A nanobody against a Bacillus GTP pyrophosphokinase

The target is a GTP pyrophosphokinase from Bacillus, possibly a single domain of the enzyme.

Target sequence: MTKEIVQIVKEEIKKAEGYPLLQKAIQIAFEAHEGQTDKGGNPYILHPLHVMNQLEMIDEKIVGVLHDTKEDAGLTDEFFRSEGFPERIIQGIDSVTRRHDETYMGFIKRSSKDKLGHKVKKEDILHNMDSSRIPVITEEHVSLQKRYQKGLDFLNQAEGMKLE

Starting nanobody: DVQLVESGGGLVQPGGSLRLSCAASGFTSEVYSMGWFRQAPGKEREFIGAIIWRNGVTFYAVSVKGRFTISRDNSKNTLYLQMNSLRPEDTAVYYCAAAKRLSGTKTNYDYWGQGTLVTVSS

Computed backbone of the complex, before any changes:
Amino acid sequence: MTKEIVQIVKEEIKKAEGYPLLQKAIQIAFEAHEGQTDKGGNPYILHPLHVMNQLEMIDEKIVGVLHDTKEDAGLTDEFFRSEGFPERIIQGIDSVTRRHDETYMGFIKRSSKDKLGHKVKKEDILHNMDSSRIPVITEEHVSLQKRYQKGLDFLNQAEGMKLE
Amino acid sequence: DVQLVESGGGLVQPGGSLRLSCAASGFTSEVYSMGWFRQAPGKEREFIGAIIWRNGVTFYAVSVKGRFTISRDNSKNTLYLQMNSLRPEDTAVYYCAAAKRLSGTKTNYDYWGQGTLVTVSS
């Protein structure tokens, strides 16, 4: 199992050949999430990799793969800056990092204001809504799906407003 | 509250080594990572490296990667910074810092030591 995850990560890094910042981002995310599991007991790194792989632009992929590293691993803007990530990437990661006392819809609205954050948050919500990841459906899961759908609807509507 | 006290600073020749210690008291399970920062005269505070408490993984600023090593002693709640191949530009006050779960700002480090001076000069 651990060897399989290392191989998956190595393959993703190899696919990112020619894009040193993306390769670095994948490695950082792997290390930051090492030993972390999702609710189903799967290695957590599989979620950031999934979000990354739903996105087309390199900056979007970088923010996508790093999107939980501040919240789950305590990495800092200063760390990302020292690694050579430009401010637009750092701002993107921040836009999808939930803050204390921030309501869910307040968070979604804030994420939507960042070009990178909007796209990353949409794919994050879609992956969280994937029912194949949920072994038992409860009233809480149904309520959570409604919240996710509301967030997704907001992001889809806001896309028309962001077109330059 | 977490309290941090650095020690081990001093005067060292270029190419030399020093080991800094950071003794932590009041350490709680809410502390997520610990790190080292430095501030040279007239400059902003610079990130040096950090360790994630859950898994022991370390991260380093490019400026020190390969020369500095972060380690910890969980039994003593002590963080270390081993500095090798020191250069005059490493001269700074070195600070230990601890981050707990996000407090609602972009700044992740809530606890700081007083600093210990490292001078690299011939």
């Amino acid at each position: 199992m651990t060897k399989e995850i290392v191989q998956i990560v190595k393959e993703e890094i190899k696919k990112a050949e020619g894009y040193p910042l993306l390769q670095k981002a994948i490695q950082i995310a792997f290390e930051a999430h090492e030993g972390q599991t999702d609710k189903g007991g799967n290695p957590y790194i599989l979620h950031p990799l999934h979000v990354m792989n739903q996105l087309e632009m390199i900056d979007e992929k970088i923010v996508g793969v790093l999107h939980d590293t501040k919240e789950d691993a305590g990495l800092t803007d200063e760390f990302f800056r020292s690694e050579g990530f430009p401010e637009r990437i750092i701002q993107g990661i921040d836009s999808v990092t939930r803050r204390h006392d921030e309501t869910y819809m307040g968070f979604i609205k804030r994420s939507s204001k960042d070009k990178l954050g909007h796209k990353v948050k949409k794919e994050d919500i879609l992956h969280n809504m994937d029912s194949s990841r949920i072994p038992v459906i409860t009233e809480e899961h149904v309520s959570l799906q409604k919240r996710y759908q509301k967030g997704l609807d907001f992001l889809n509507q806001a896309e028309g407003m962001k077109l330059e | 509250d977490v309290q941090l006290v650095e020690s081990g600073g001093g005067l060292v020749q270029p190419g030399g080594s020093l080991r800094l210690s950071c003794a932590a008291s009041g350490f709680t399970s809410e502390v997520y990572s610990m790190g080292w920062f430095r501030q040279a005269p007239g400059k902003e505070r610079e990130f040096i490296g950090a360790i994630i408490w859950r898994n022991g993984v370390t991260f380093y600023a490019v400026s020190v990667k390969g020369r500095f090593t972060i380690s910890r002693d969980n039994s003593k709640n002590t963080l270390y910074l081993q500095m090798n191949s020191l250069r005059p530009e490493d001269t700074a006050v070195y600070y230990c810092a601890a981050a707990k779960r996000l407090s609602g700002t972009k700044t992740n480090y809530d606890y700081w030591g007083q600093g210990t001076l490292v001078t690299v000069s011939s």

The site combines helices and loops in three stretches of the target: I28 to Q36, K70 to E83, and T97 to H100. It offers acidic side chains such as E31, E34, E71 and D72, alongside the nonpolar I28, A32, A73, L75 and F79. The starting binder meets it with all three CDR loops and framework residue F47. Numbering is sequential along each chain and follows no antibody scheme.

All structures and outcomes here are computed predictions, untested by experiment. Each candidate carries replacements made in the parent, the best design at that point.

1. Note on N55G with Y109I: predicted binding goes down sharply. In the parent, N55 of CDR2 hydrogen bonds to the target backbone at E31 and E34, and Y109 of CDR3 rests against target T76. Glycine has no side chain to make those bonds, which may contribute to the loss. The candidate has no reliable pose, however, so its contacts are unknown.

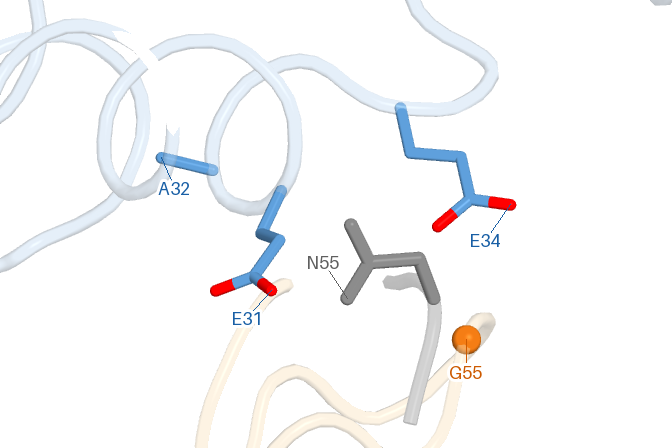
N55G beside target E31, A32 and E34, with the old side chain in gray, the new in orange and target residues in blue. Each close-up shows one of several predicted models, with close polar atoms joined by dashes; the description keeps to bonds found in a majority of the models.

2. According to the prediction, the S33A and K106G variant binds the target better than the parent. Binder position 33, in CDR1, only grazes target A73 and G74 before and after. In CDR3, K106 lies against target D94, whereas G106 makes a backbone-to-backbone hydrogen bond with target R98, perhaps allowed by glycine's flexibility. Binder F47 takes over from N108 and Y109 against target T76, while binder N55 and V62 gain packing with target E34 and S82, respectively. Both replacements are carried forward.

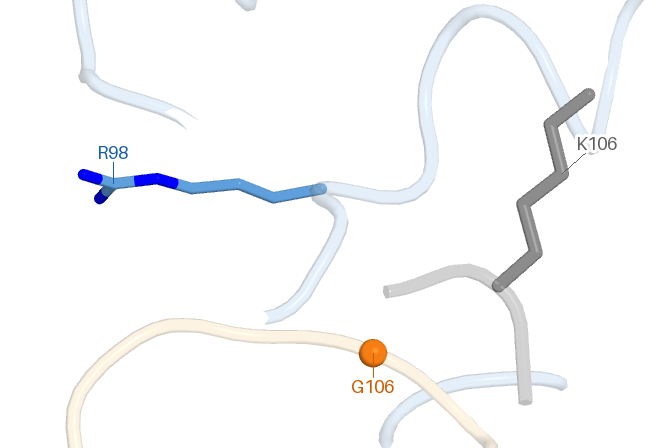
K106G beside target R98, with the old binder overlaid on the new pose.

3. Together, N55V, S103Y and T105Q seem to diminish predicted affinity greatly. The parent's S103 brushes target H100, and its T105 lies against target E71. Both become larger, while valine removes the amide with which binder N55 bonds to the target backbone. Crowding or lost bonds could be responsible, but no dependable pose emerges to distinguish them.

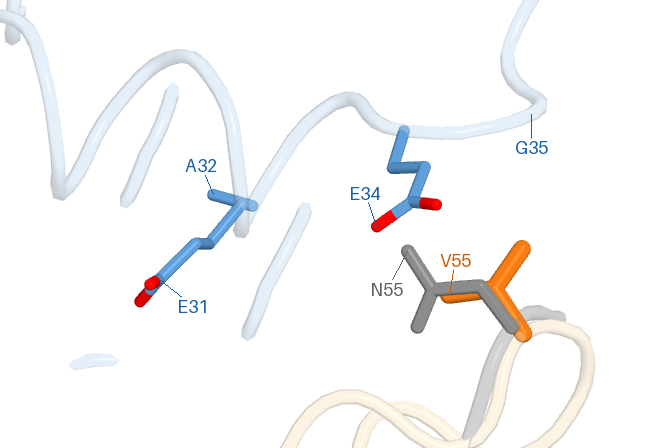
N55V overlaid on the parent's pose, near target E31, E34 and G35.

4. The modeled complex suggests that combining F59Q, L102H and T107Y greatly loosens binding relative to the parent. Binder F59, in CDR2, covers target I28, E31, A32, L75 and F79, a mostly nonpolar patch that glutamine should suit poorly. The other replacements alter binder L102, against target H100, and binder T107, against target K70 and E71. The candidate cannot be placed with confidence, so blaming the lost ring remains an inference.

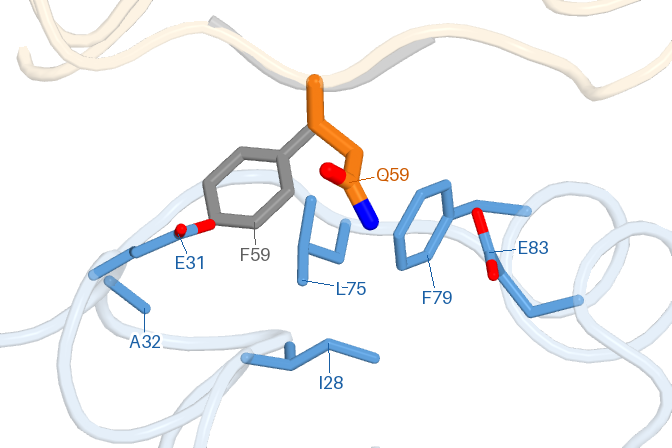
F59Q overlaid on the parent's pose, among target I28, A32, L75 and F79.

5. Note on I52L, N55H and Y109H: computed binding falls steeply. In the parent, I52 of CDR2 sits against target A32 and A73, and Y109 now touches target G74 and bonds to its backbone. Leucine branches differently from isoleucine, and histidine may not reproduce the hydrogen bond geometry of either binder N55 or Y109. The new arrangement is too uncertain to confirm this.

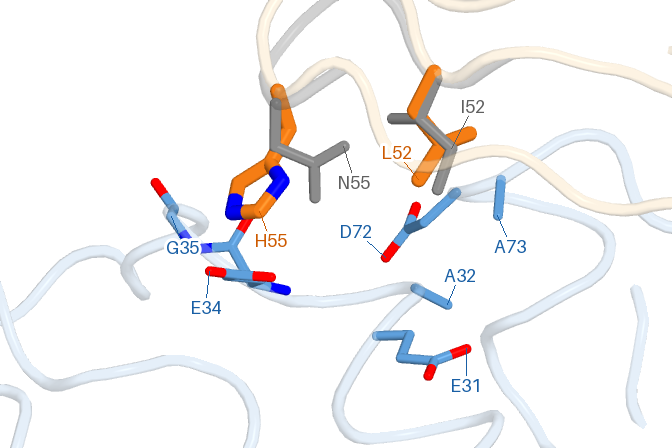
N55H and I52L overlaid on the parent's pose, near target E31, A32, E34 and A73.

6. According to the prediction, the Y32E, R54K and G106T variant binds far worse than the parent. Binder Y32 bonds to the backbone of target E71 and lies along E71, D72 and A73, where a glutamate would probably be repelled. Lysine lacks the guanidinium of binder R54, a residue bonded to the target backbone at A32 and E34. Threonine may constrain the loop where binder G106 meets target R98. No trustworthy pose is available to separate these explanations.

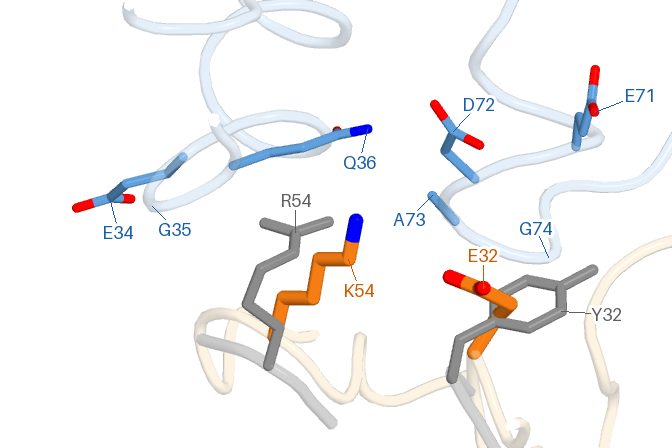
R54K and Y32E overlaid on the parent's pose, near target E34, Q36, E71 and D72.

7. I52V with V57R seems to enhance predicted affinity. Binder R57 keeps the valine's contact with target E31 and adds salt bridges to target E31 and E34. The smaller V52 retains target A73 but gives up A32, and binder T107 loses its packing against target K70. Charge pairing is the likeliest source of the gain, although neither replacement is tested alone. Both pass into the new parent.

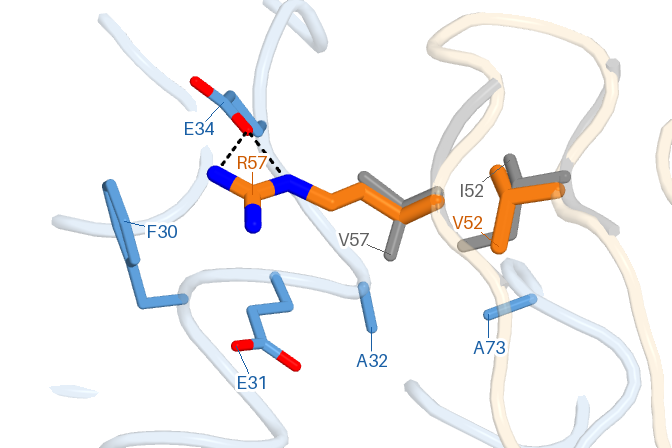
I52V and V57R with target E31, A32, E34 and A73.

8. The modeled complex suggests that Y32N, A99L and S103E together tighten binding relative to the parent. Binder N32 preserves the tyrosine's hydrogen bond to the backbone of target E71 and still touches D72. In CDR3, L99 reaches target E71, where alanine makes no lasting contact, and binder A33 now settles against target A73. Binder S103 only skims target R98 to H100, and E103 has no steady partner. The added packing may explain the improvement, and all three replacements are kept.

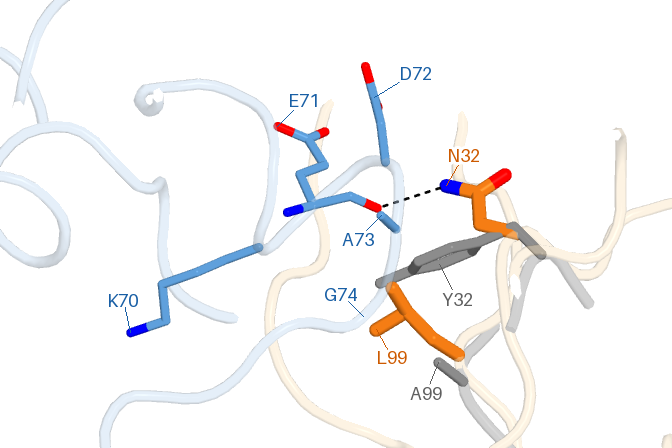
Y32N and A99L with target E71, D72 and A73.

9. Note on N32L with R57V: predicted binding drops a long way. Binder L32 loses the hydrogen bond to target E71 and only brushes that region, while binder A33 loses its packing against target A73. Valine at binder position 57 still touches target E31 but cannot form salt bridges. Both replacements exchange polar interactions for hydrocarbon, which this acidic surface apparently does not reward.

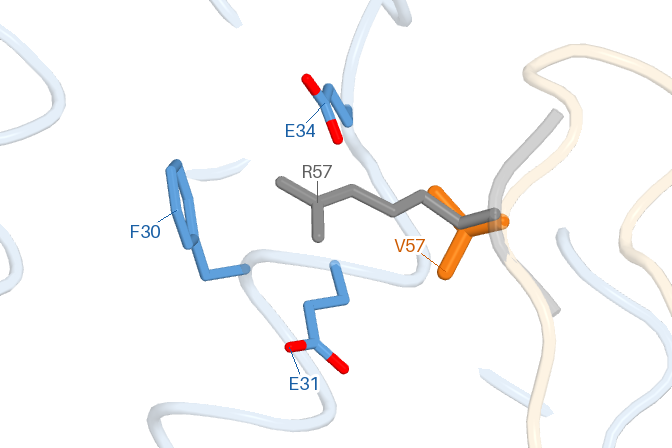
R57V with target F30, E31 and E34.

10. According to the prediction, the N32D and V52L variant binds much more weakly than the parent. Binder D32 keeps none of the asparagine's steady contacts, plausibly because target E71 and D72 repel it, and binder A33 again loses its seat on target A73. Binder L52 touches target A32 as well as A73, so extra packing at one position is no assurance of a better design.

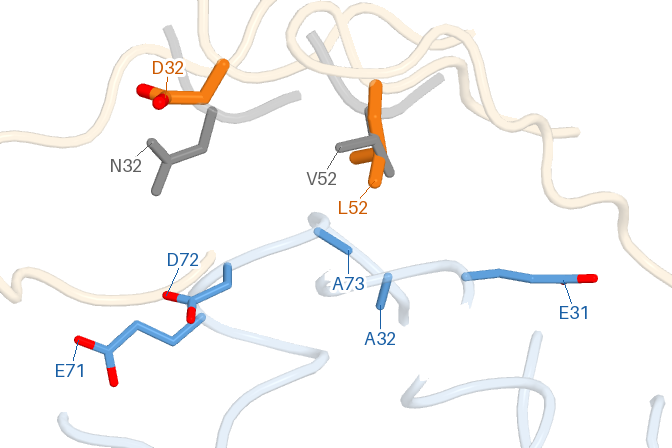
V52L and N32D with target A32, E71, D72 and A73.

11. A33F, N55R and G106K together seem to cut predicted affinity severely. The parent's A33 fits against target A73, where a phenyl ring may lack room. Arginine would complement the nearby target glutamates but may be too long to reproduce the backbone bonds of binder N55. Binder G106 by now only grazes target E71 and R98. The candidate finds no convincing pose in which to test these ideas.

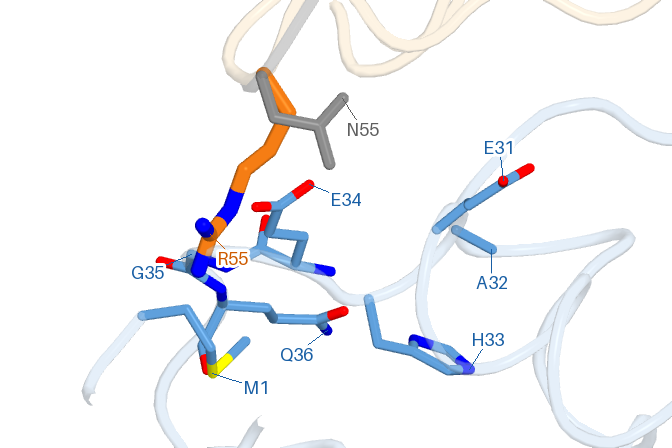
N55R overlaid on the parent's pose, near target E31 to Q36.

12. The model suggests that A33F, R57Y and T107Q, compared with the parent, loosen binding greatly. Phenylalanine again brings bulk toward target A73, and tyrosine lacks the charge that pairs binder R57 with target E31 and E34. Binder T107, now against target T97, gives way to a longer side chain. Any of these could contribute, and the new contacts cannot be assigned reliably.

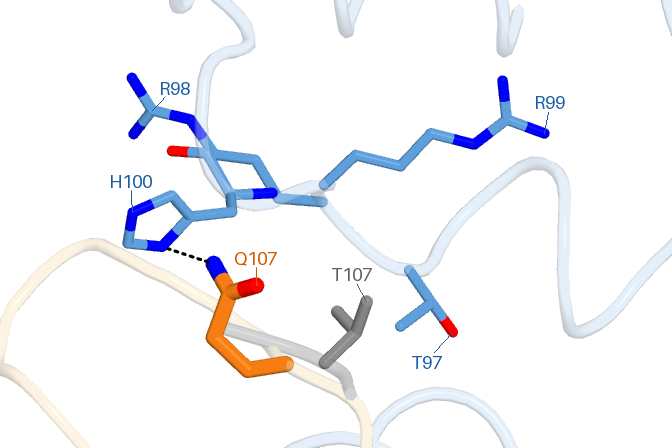
T107Q with target T97, R98, R99 and H100.

13. Note on A33W, R57N and G104Y: modeled binding goes down by a wide margin. The pose shifts. Binder W33 spreads over target D72 to G74 and bonds to the E71 backbone, N57 trades salt bridges for hydrogen bonds with target E31 and E34, and Y104 reaches target K39 and E140. Binder R101 gains a salt bridge to target D68, and binder F59 meets target A73. However, binder R54 loses its bonds to the target backbone, and N32 exchanges its bond to target E71 for one to D72. The new contacts apparently fail to repay those displaced.

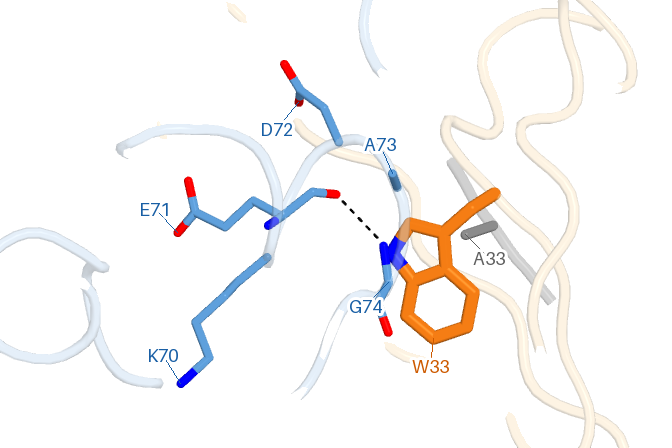
A33W with target K70 to G74.

14. According to the prediction, the F59H and Y109N variant binds far less well than the parent. Histidine keeps a ring at binder position 59 but is more polar, probably a poor match for target I28, L75 and F79. Asparagine may be too short to reach target G74 as binder Y109 does. These inferences rest on the parent, since the candidate's placement is uncertain.

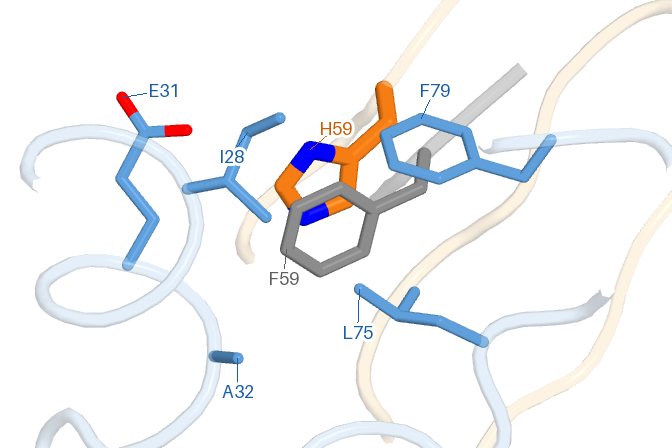
F59H with target I28, E31, A32, L75 and F79.

15. R54V with G104P seems to diminish predicted affinity. Binder V54 still touches target G35 but loses the arginine's contact with Q36 and its hydrogen bonds to the target backbone at A32 and E34. Binder P104 rests against target R98, which glycine only skims. The lost bonds probably outweigh that added contact.

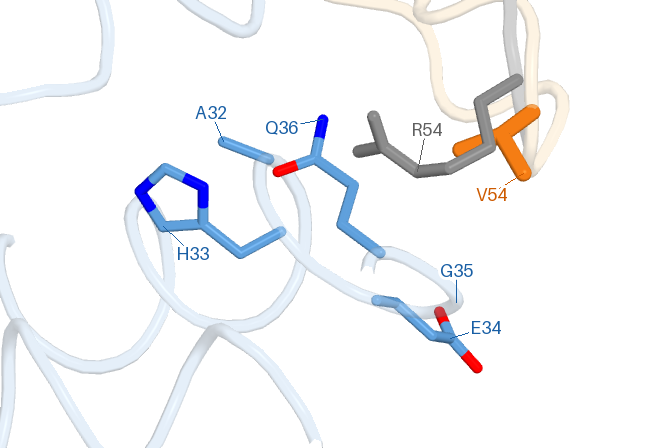
R54V with target A32, E34, G35 and Q36.

16. The modeled complex suggests that N32R with T107P leaves binding about the same as the parent's. Binder R32 gives up the bond to the backbone of target E71 for a salt bridge with D72. Binder P107 keeps target T97 and adds E71, which also gains a salt bridge from binder R101. Gains and losses may roughly cancel, and the parent is retained.

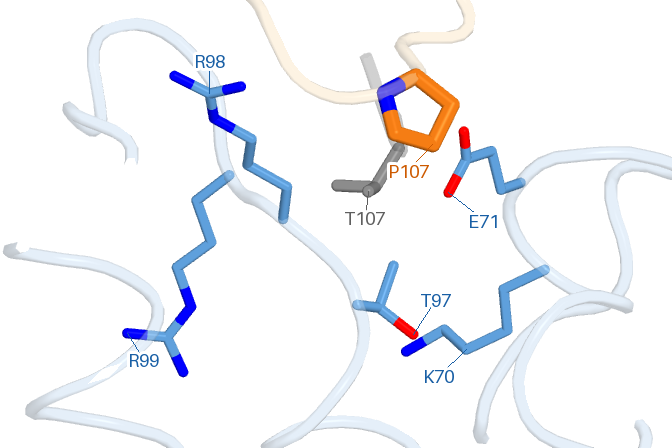
T107P with target K70, E71, T97 and R98.

The best design is candidate 8, which carries Y32N, S33A, I52V, V57R, A99L, S103E and K106G. It is predicted to bind far better than the starting nanobody, and its interface is modeled with confidence.

Final sequence: DVQLVESGGGLVQPGGSLRLSCAASGFTSEVNAMGWFRQAPGKEREFIGAIVWRNGRTFYAVSVKGRFTISRDNSKNTLYLQMNSLRPEDTAVYYCAALKRLEGTGTNYDYWGQGTLVTVSS

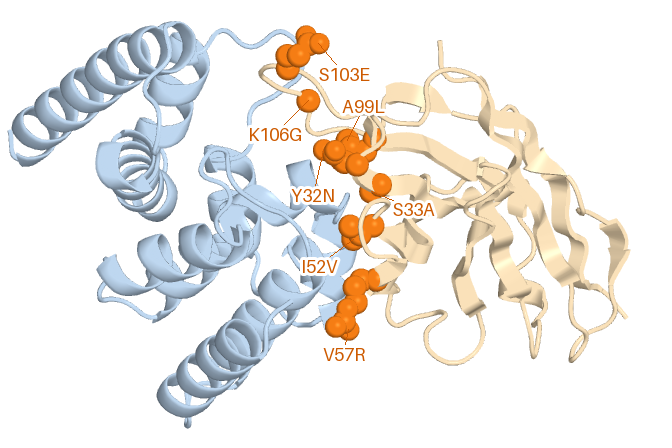
The final complex, with the target in pale blue, the binder in pale orange and side chains that differ from the start as orange spheres.

The predictions favor an interface built around CDR2, although replacements always come in groups and each position's role is therefore inferred. Binder R54 and N55 supply hydrogen bonds to the target backbone between E31 and E34, R57 supplies positive charge for target E31 and E34, and F59 lays a nonpolar ring over target I28, L75 and F79. Framework F47, never varied, lies against target T76, E78 and F79.

Near target A73, the predictions favor small binder side chains, alanine at 33 and valine at 52. Binder position 32 suits a hydrogen bond donor facing target E71 and D72: asparagine, or arginine when paired with P107. In CDR3, leucine at 99 and glycine at 106 accompany gains, and Y109 bonds to the backbone of target G74.

The changes to avoid, on this computed evidence, are acids or leucine at binder position 32, aromatic bulk at 33, leucine at 52 and loss of the charge at 57. Every candidate that replaces binder R54, N55, F59 or Y109 is also predicted to bind more weakly, which argues for keeping those side chains.